# Edits to a minibinder against a Campylobacter DUF2018 family protein

The target was a DUF2018 family protein from an unclassified Campylobacter.

Target sequence: MDELDRLLECTPIEKLIDVLQNAPRGAVENTIINLCKEVMALKILLENSYADIDDKLEKFIFENDLLLEEKSNDIYIDLTAKILGHEG

Starting minibinder sequence: SSEEELSKRERKLKEKLDELYDDLKSEVKKVLKKMKENGSSDSPSSREIKENKISVANLAANSILDMISKNEPVSVLKKKIKQGERILAELRRL

The two are predicted to dock like this:
Amino acid sequence: MDELDRLLECTPIEKLIDVLQNAPRGAVENTIINLCKEVMALKILLENSYADIDDKLEKFIFENDLLLEEKSNDIYIDLTAKILGHEG
Amino acid sequence: SSEEELSKRERKLKEKLDELYDDLKSEVKKVLKKMKENGSSDSPSSREIKENKISVANLAANSILDMISKNEPVSVLKKKIKQGERILAELRRL
């Protein structure tokens, strides 16, 4: 097994966890804060159109667990890239 | 028609994603070659950063390939292109 194969054997979530554990605190903090702001912004915008958005989200997550697991990989890649881009 | 325009737009975006996949894989190979040629001249922390950027670029490339095989909305395709372009740009600075 060559060096490239070892570097490329991780899943998106595994790489994100590895980077979170080893990156400078400021890069991690900035990324987490921005993620949380985006989540809250989405909820606020949706509350303009829907009552009980938390209940709707809970139901949707329960009903769509496998789809969300699959689509969450893209978020793990995005977060990893953002942390790595802020190192320095 | 609006259906024809949407289908043409989706095709163009998937073509862009296919090009981006190739660019990411090619650049990963180039950076790995440079790292091998440089040997131990990189500090351990500099080497770790390069390895992490190569890894996330490969994850993004694999995600692009998977996305091309699926029926994703235009907005999802556009977002993936932006992500891949940012990762590619970071990789090219190495």

All structures and changes in binding described here were computed, and none was measured.

## 1. E72D

Glu72, in a binder loop, formed a salt bridge with target Lys71 and was shortened to aspartate. Computed binding was essentially unchanged, so the starting design remained the current lead. Asp72 kept the bridge, suggesting that either acidic side chain could reach the lysine.

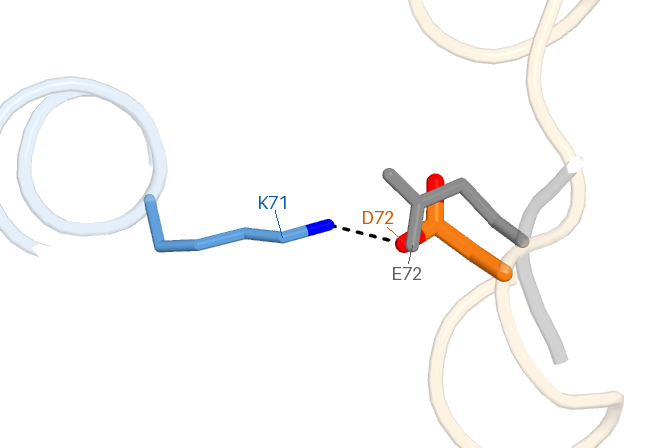
E72D beside target Lys71, with the old side chain in gray, the new one in orange and the target residue in blue. The close-ups each come from a single predicted structure, whose polar contacts are dashed; some don't hold up in repeat predictions, and the text doesn't count them.

## 2. E51I+I54V

In binder helix 2, Glu51 became isoleucine and Ile54 became valine. Glu51 had rested against target Leu7, near the like-charged Glu3, while Ile54 had no stable partner. The variant outperformed the starting design in silico and became the current lead.

Ile51 packed against target Leu4 and Leu7, and Val54 met target Leu8, which binder Asn58 no longer touched. Binder helix 1 also engaged further: Leu32 reached target Leu8, Met35 reached Leu4, and Lys36 paired with Asp2. Relief of charge repulsion and better coverage of the target's leucines probably contributed, although neither edit was tested alone.

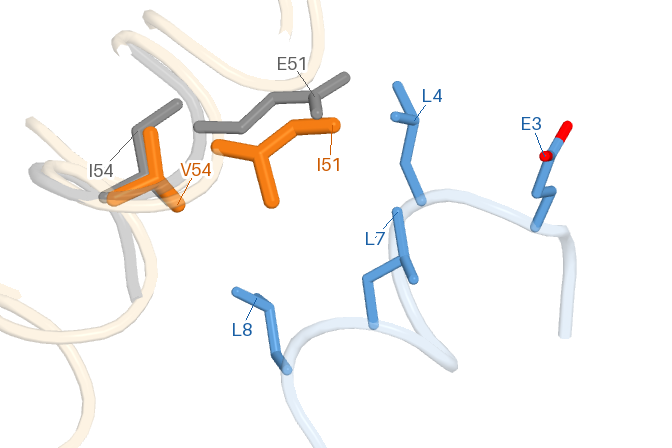
E51I+I54V with target Glu3, Leu4, Leu7 and Leu8.

## 3. Q83N

Gln83 in binder helix 3, which only grazed target Asp74, Ile77 and Asp78, was replaced by asparagine. The variant ranked level with the current lead and was not kept. Asn83 hydrogen-bonded to and lay against target Asp78, and binder Val56 gained contact with target Ile77, but these additions brought no evident predicted benefit.

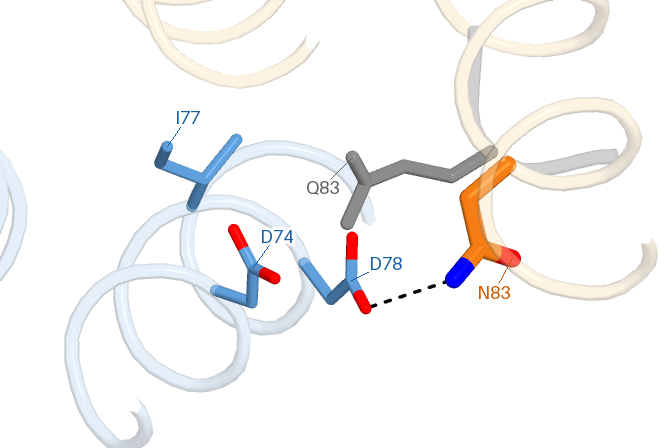
Q83N with target Asp74, Ile77 and Asp78.

## 4. K36Y

Tyrosine replaced Lys36 in binder helix 1, which formed salt bridges with target Asp2 and Asp5 and leaned on Leu4. The edit was predicted to weaken binding and was discarded. Tyr36 found no lasting partner. Binder Leu32 and Val54 also lost target Leu8, and Met35 lost target Leu4. The positive charge may therefore have held the target's acidic N-terminal segment in place for the neighboring hydrophobic contacts.

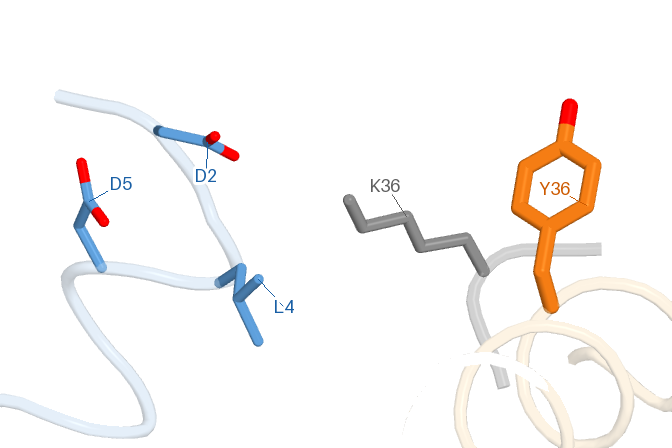
K36Y with target Asp2, Leu4 and Asp5.

## 5. K80A

Lys80 in binder helix 3, the salt-bridge partner of target Asp74, was cut back to alanine. Computed binding went down, and the current lead was retained. Ala80 made no persistent contact with the target. With no other contacts changing, loss of the charge pair was the simplest explanation.

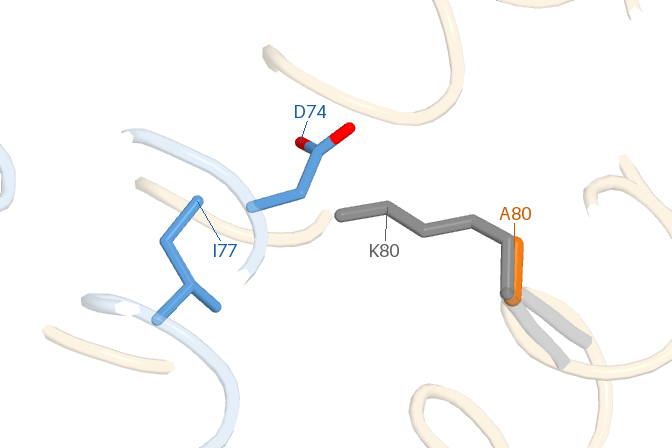
K80A with target Asp74 and Ile77.

## 6. V56I+Q83N

Val56 in binder helix 2, seated against target Thr80, Ala81 and Leu84, was enlarged to isoleucine. Binder Gln83, which brushed target Asp74, Ile77 and Asp78, again became asparagine. The variant ranked far worse than the current lead and was dropped.

The complex could not be modelled reliably, so no new contacts could be assigned. Because Q83N alone had been neutral, suspicion fell on V56I or on the combination. The space against the target helix may have been too tight for isoleucine's extra carbon.

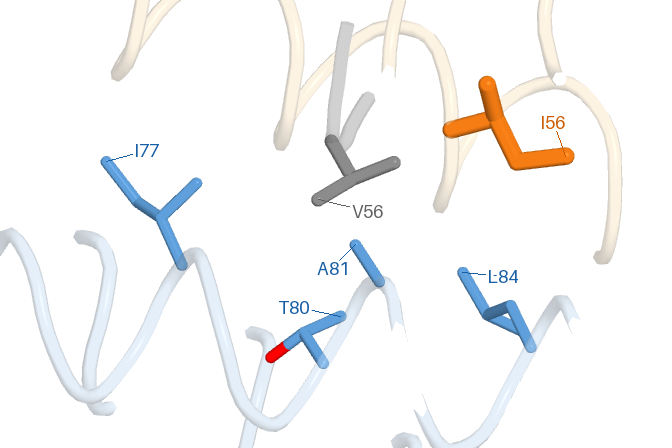
V56I laid onto the earlier design's pose, with target Ile77, Thr80, Ala81 and Leu84.

## 7. A60L+E90K

Ala60 in binder helix 2, in marginal contact with target Ile77, became leucine. Glu90 in binder helix 3, close to the like-charged target Glu87, became lysine. Together the edits were expected to reduce affinity, and neither was carried forward.

Leu60 packed against target Ile77, and Lys90 hydrogen-bonded to the backbone of target Gly85. These seemingly favorable contacts did not explain the result. Crowding by the leucine was possible, but the effects of the edits could not be separated.

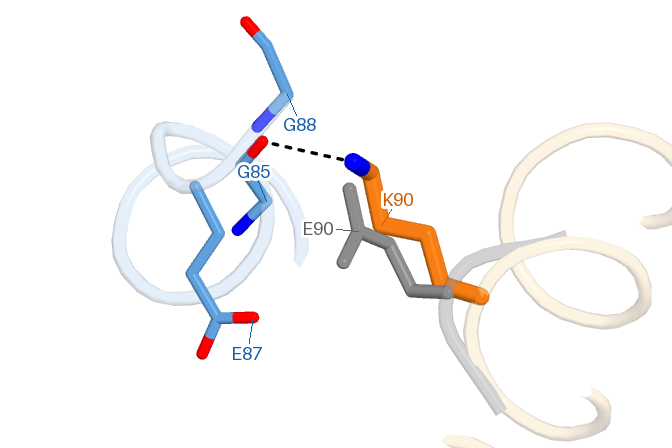
E90K with target Gly85, Glu87 and Gly88.

## 8. L32K

Leu32 in binder helix 1, which lay against target Leu4 and Leu8, was exchanged for lysine. Predicted affinity held steady, and the current lead stood. Lys32 preserved those contacts and added a salt bridge to target Asp5, while binder Ile51 lost target Leu7. Lysine's hydrocarbon stem apparently stood in for leucine, and the gain and loss may have cancelled.

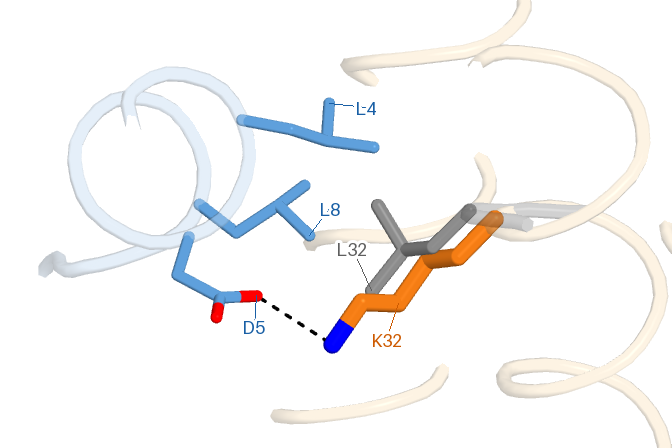
L32K with target Leu4, Asp5 and Leu8.

## 9. R86S

Serine replaced Arg86, a residue of binder helix 3 with no consistent target contact. The variant performed much like the current lead in silico and was not adopted. Ser86 was equally unengaged, as would be expected for a position contributing little to the interface.

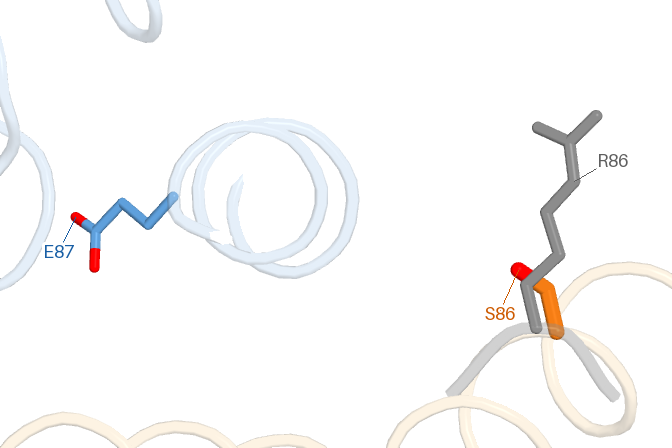
R86S with target Glu87.

## 10. K36R

Binder Lys36, which bridged target Asp2 and Asp5 and touched Leu4, was changed to arginine. This edit was predicted to strengthen binding, and the variant, now carrying K36R+E51I+I54V, became the current lead.

Arg36 kept the salt bridges to target Asp2 and Asp5 but no longer packed against Leu4, so the gain did not come from new partners. Its broad guanidinium group may have spanned the aspartates with better geometry than lysine's amine. A role for charge also fitted the earlier result with uncharged tyrosine.

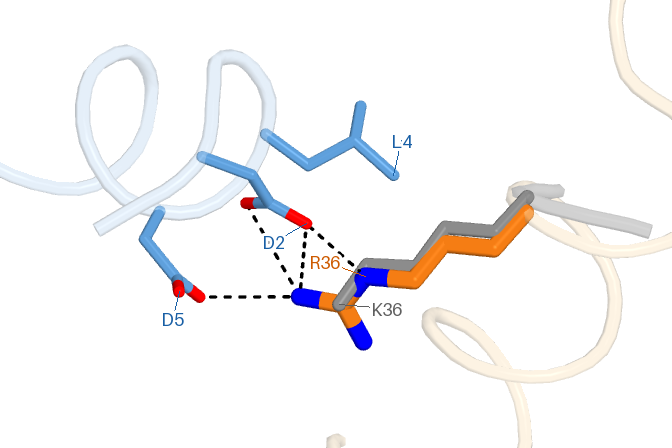
K36R with target Asp2, Leu4 and Asp5.

## 11. K53V+Q83R

Lys53 in binder helix 2, which only skimmed target Leu84, became valine. Binder Gln83, hydrogen-bonded to target Asp78 in the current lead, became arginine. Computed binding went down sharply, and the variant was set aside.

No dependable bound arrangement emerged, leaving no contacts to explain the loss. Valine is less favorable in a helix than lysine and might have disturbed helix 2, but this variant alone could not distinguish between the edits.

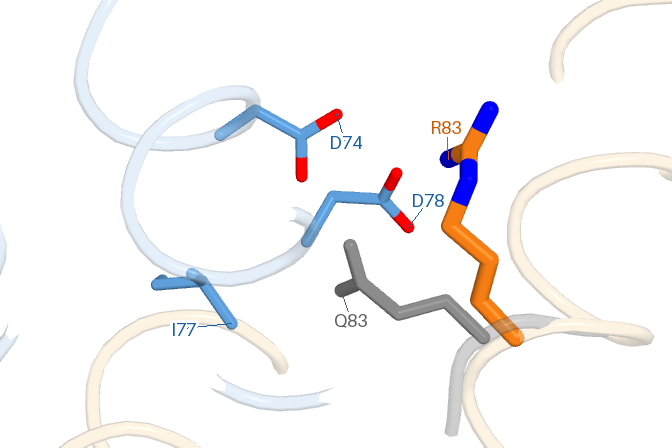
Q83R laid onto the earlier design's pose, with target Asp74, Ile77 and Asp78.

## 12. S55A

Ser55 in binder helix 2 sat against target Lys15 and was converted to alanine. No appreciable change in affinity was predicted, and serine was retained. Ala55 made the same contact, suggesting that the hydroxyl was dispensable in this design.

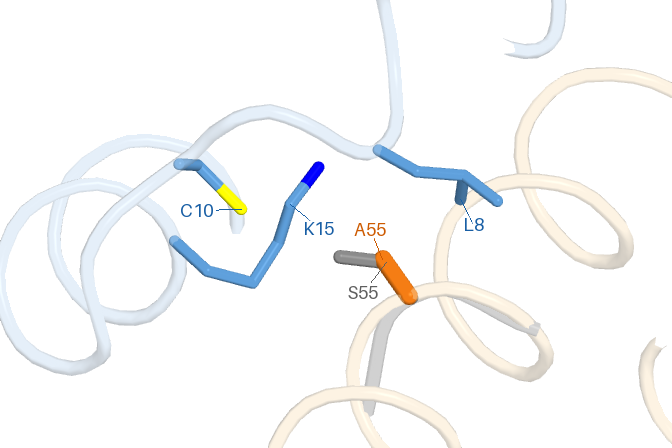
S55A with target Leu8, Cys10 and Lys15.

## 13. Q83R+R86K

In binder helix 3, arginine replaced Gln83, the hydrogen-bond partner of target Asp78, and lysine replaced Arg86, which here just reached target Lys82. The variant ranked about the same as the current lead and was not kept.

Arg83 formed salt bridges with target Asp74 and Asp78, hydrogen-bonded to the Asp74 backbone and lay along Ile77 and Asp78. Lys86 had no stable partner. Elsewhere, binder Ser63 gained a hydrogen bond to target Asp74, binder Asp66 was no longer near target Glu70, and binder Leu59 lost target Cys10. The cost of removing water from charged groups may have offset the richer polar network. The tolerance of Arg83 here pointed toward K53V, or its pairing with Q83R, as the problem in variant 11.

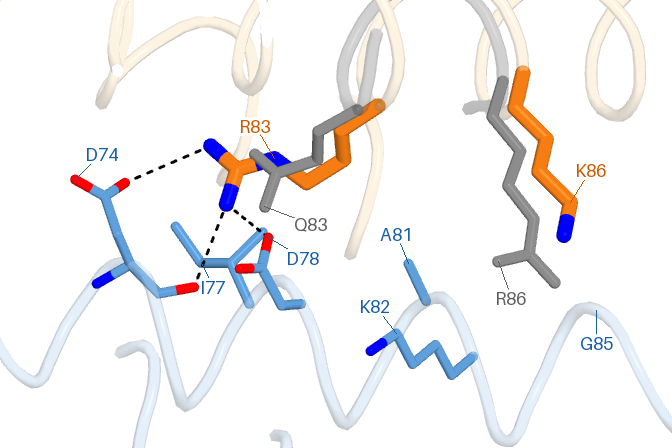
Q83R+R86K with target Asp74, Ile77, Asp78, Ala81, Lys82 and Gly85.

## 14. L59M+A60V

Leu59 in binder helix 2, nestled among target Cys10, Thr11, Pro12, Lys15 and Ile77, became methionine. Its neighbor Ala60, lightly touching target Ile77, became valine. The variant underperformed the current lead in silico and was discarded.

Met59 retained target Pro12, Lys15 and Ile77 but lost Cys10 and Thr11, while Val60 still only grazed Ile77. Binder Val56 lost target Thr80 and Leu84, and binder Ile87 lost target Ala81. New polar links, from binder Ser63 to target Asp74 and binder Lys79 to target Asp78, apparently could not compensate for the poorer central packing. Either edit could have been responsible.

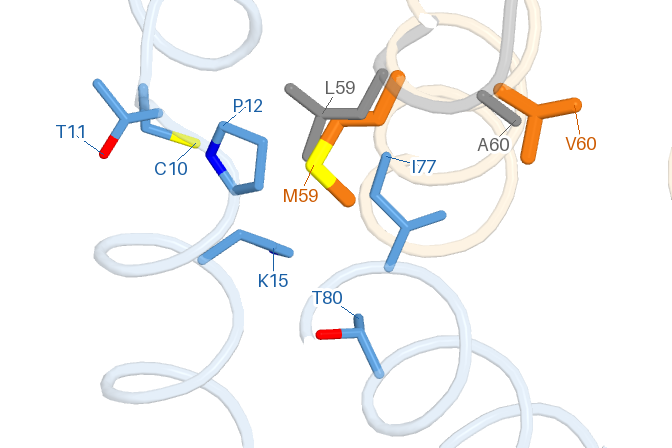
L59M+A60V with target Cys10, Thr11, Pro12, Lys15, Ile77 and Thr80.

## 15. R36E

Glutamate replaced binder Arg36, reversing the charge that paired with target Asp2 and Asp5. The edit was expected to reduce affinity, and arginine stayed. Glu36 held no steady contact, binder Met35 lost target Leu4, and binder Leu59 lost target Cys10. Loss of the salt bridges, perhaps compounded by repulsion, fitted the whole series at this position: arginine ranked above lysine, whereas tyrosine and glutamate each fell below the basic residue they replaced.

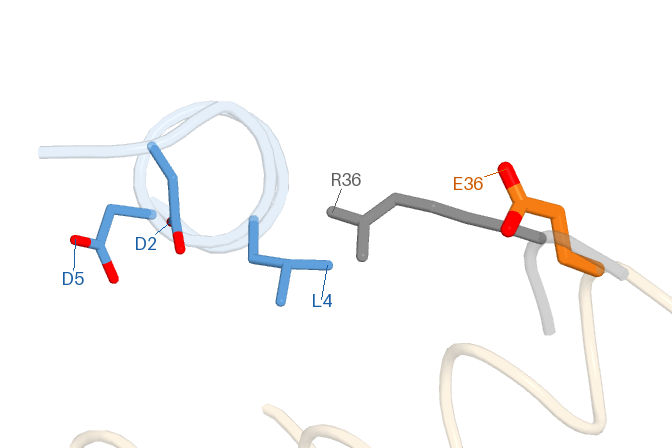
R36E with target Asp2, Leu4 and Asp5.

## 16. K34R+Q83R

Arginine was introduced at Lys34 in binder helix 1, which had no regular target contact, and at binder Gln83, which hydrogen-bonded to target Asp78. Computed binding stayed about level, leaving the current lead in place.

Arg34 did not engage the target. Arg83 repeated its interactions with target Asp74, Ile77 and Asp78 from variant 13, with the same accompanying changes at binder Leu59, Ser63 and Asp66. This reinforced the inference that Q83R was tolerated but offered no net advantage.

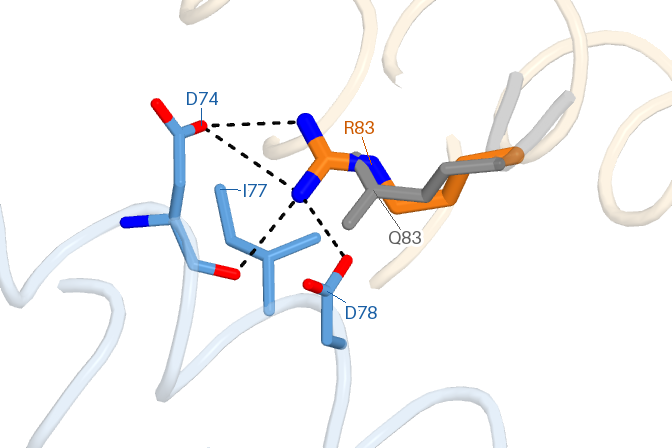
Q83R with target Asp74, Ile77 and Asp78.

## Final design and interface preferences

The best design overall was variant 10, carrying K36R+E51I+I54V. It ranked better than the starting design, and its interface was predicted with confidence.

Final sequence: SSEEELSKRERKLKEKLDELYDDLKSEVKKVLKKMRENGSSDSPSSREIKINKVSVANLAANSILDMISKNEPVSVLKKKIKQGERILAELRRL

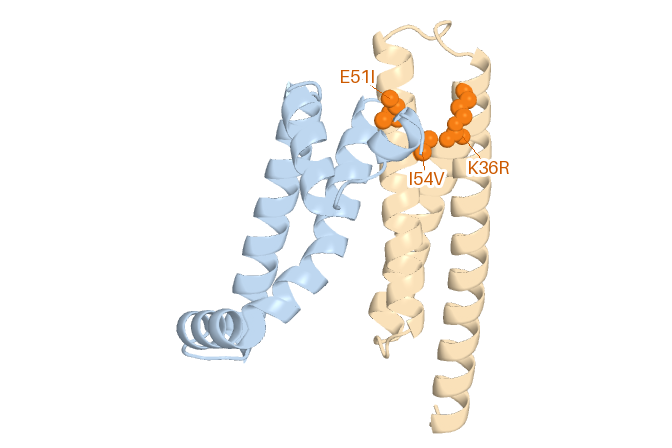
The whole final complex, with the target in pale blue, the binder in pale orange and the side chains changed by K36R+E51I+I54V as orange spheres.

The predictions favored a closely fitted hydrophobic center on binder helix 2. Leu59 lay between the target's Cys10 to Lys15 segment and Ile77, while Val56 covered target Thr80, Ala81 and Leu84. Binder Asn52 supported these with a hydrogen bond to target Lys15, as did binder Ile87 by resting on target Ala81. Serine and alanine both served at position 55. At the target's N-terminal end, the predictions favored nonpolar contact with Leu4, Leu7 and Leu8, supplied by binder Leu32, Met35, Ile51 and Val54, although lysine was tolerated at 32.

Around these surfaces, the predictions favored positive charge at specific binder positions: arginine at 36 for target Asp2 and Asp5, and lysine at 80 for target Asp74. Binder Lys70 and an acidic residue at 72 complemented target Glu70 and Lys71. Extra polar contacts from position 83 brought no clear computed gain, nor did variants edited at 34 or 86. The clearest changes to avoid were those removing the positive charge at 36 or 80. The predictions also disfavored variants with larger residues at 56 or 60, methionine at 59, valine at 53 or lysine at 90, though each of these was tested only alongside another edit.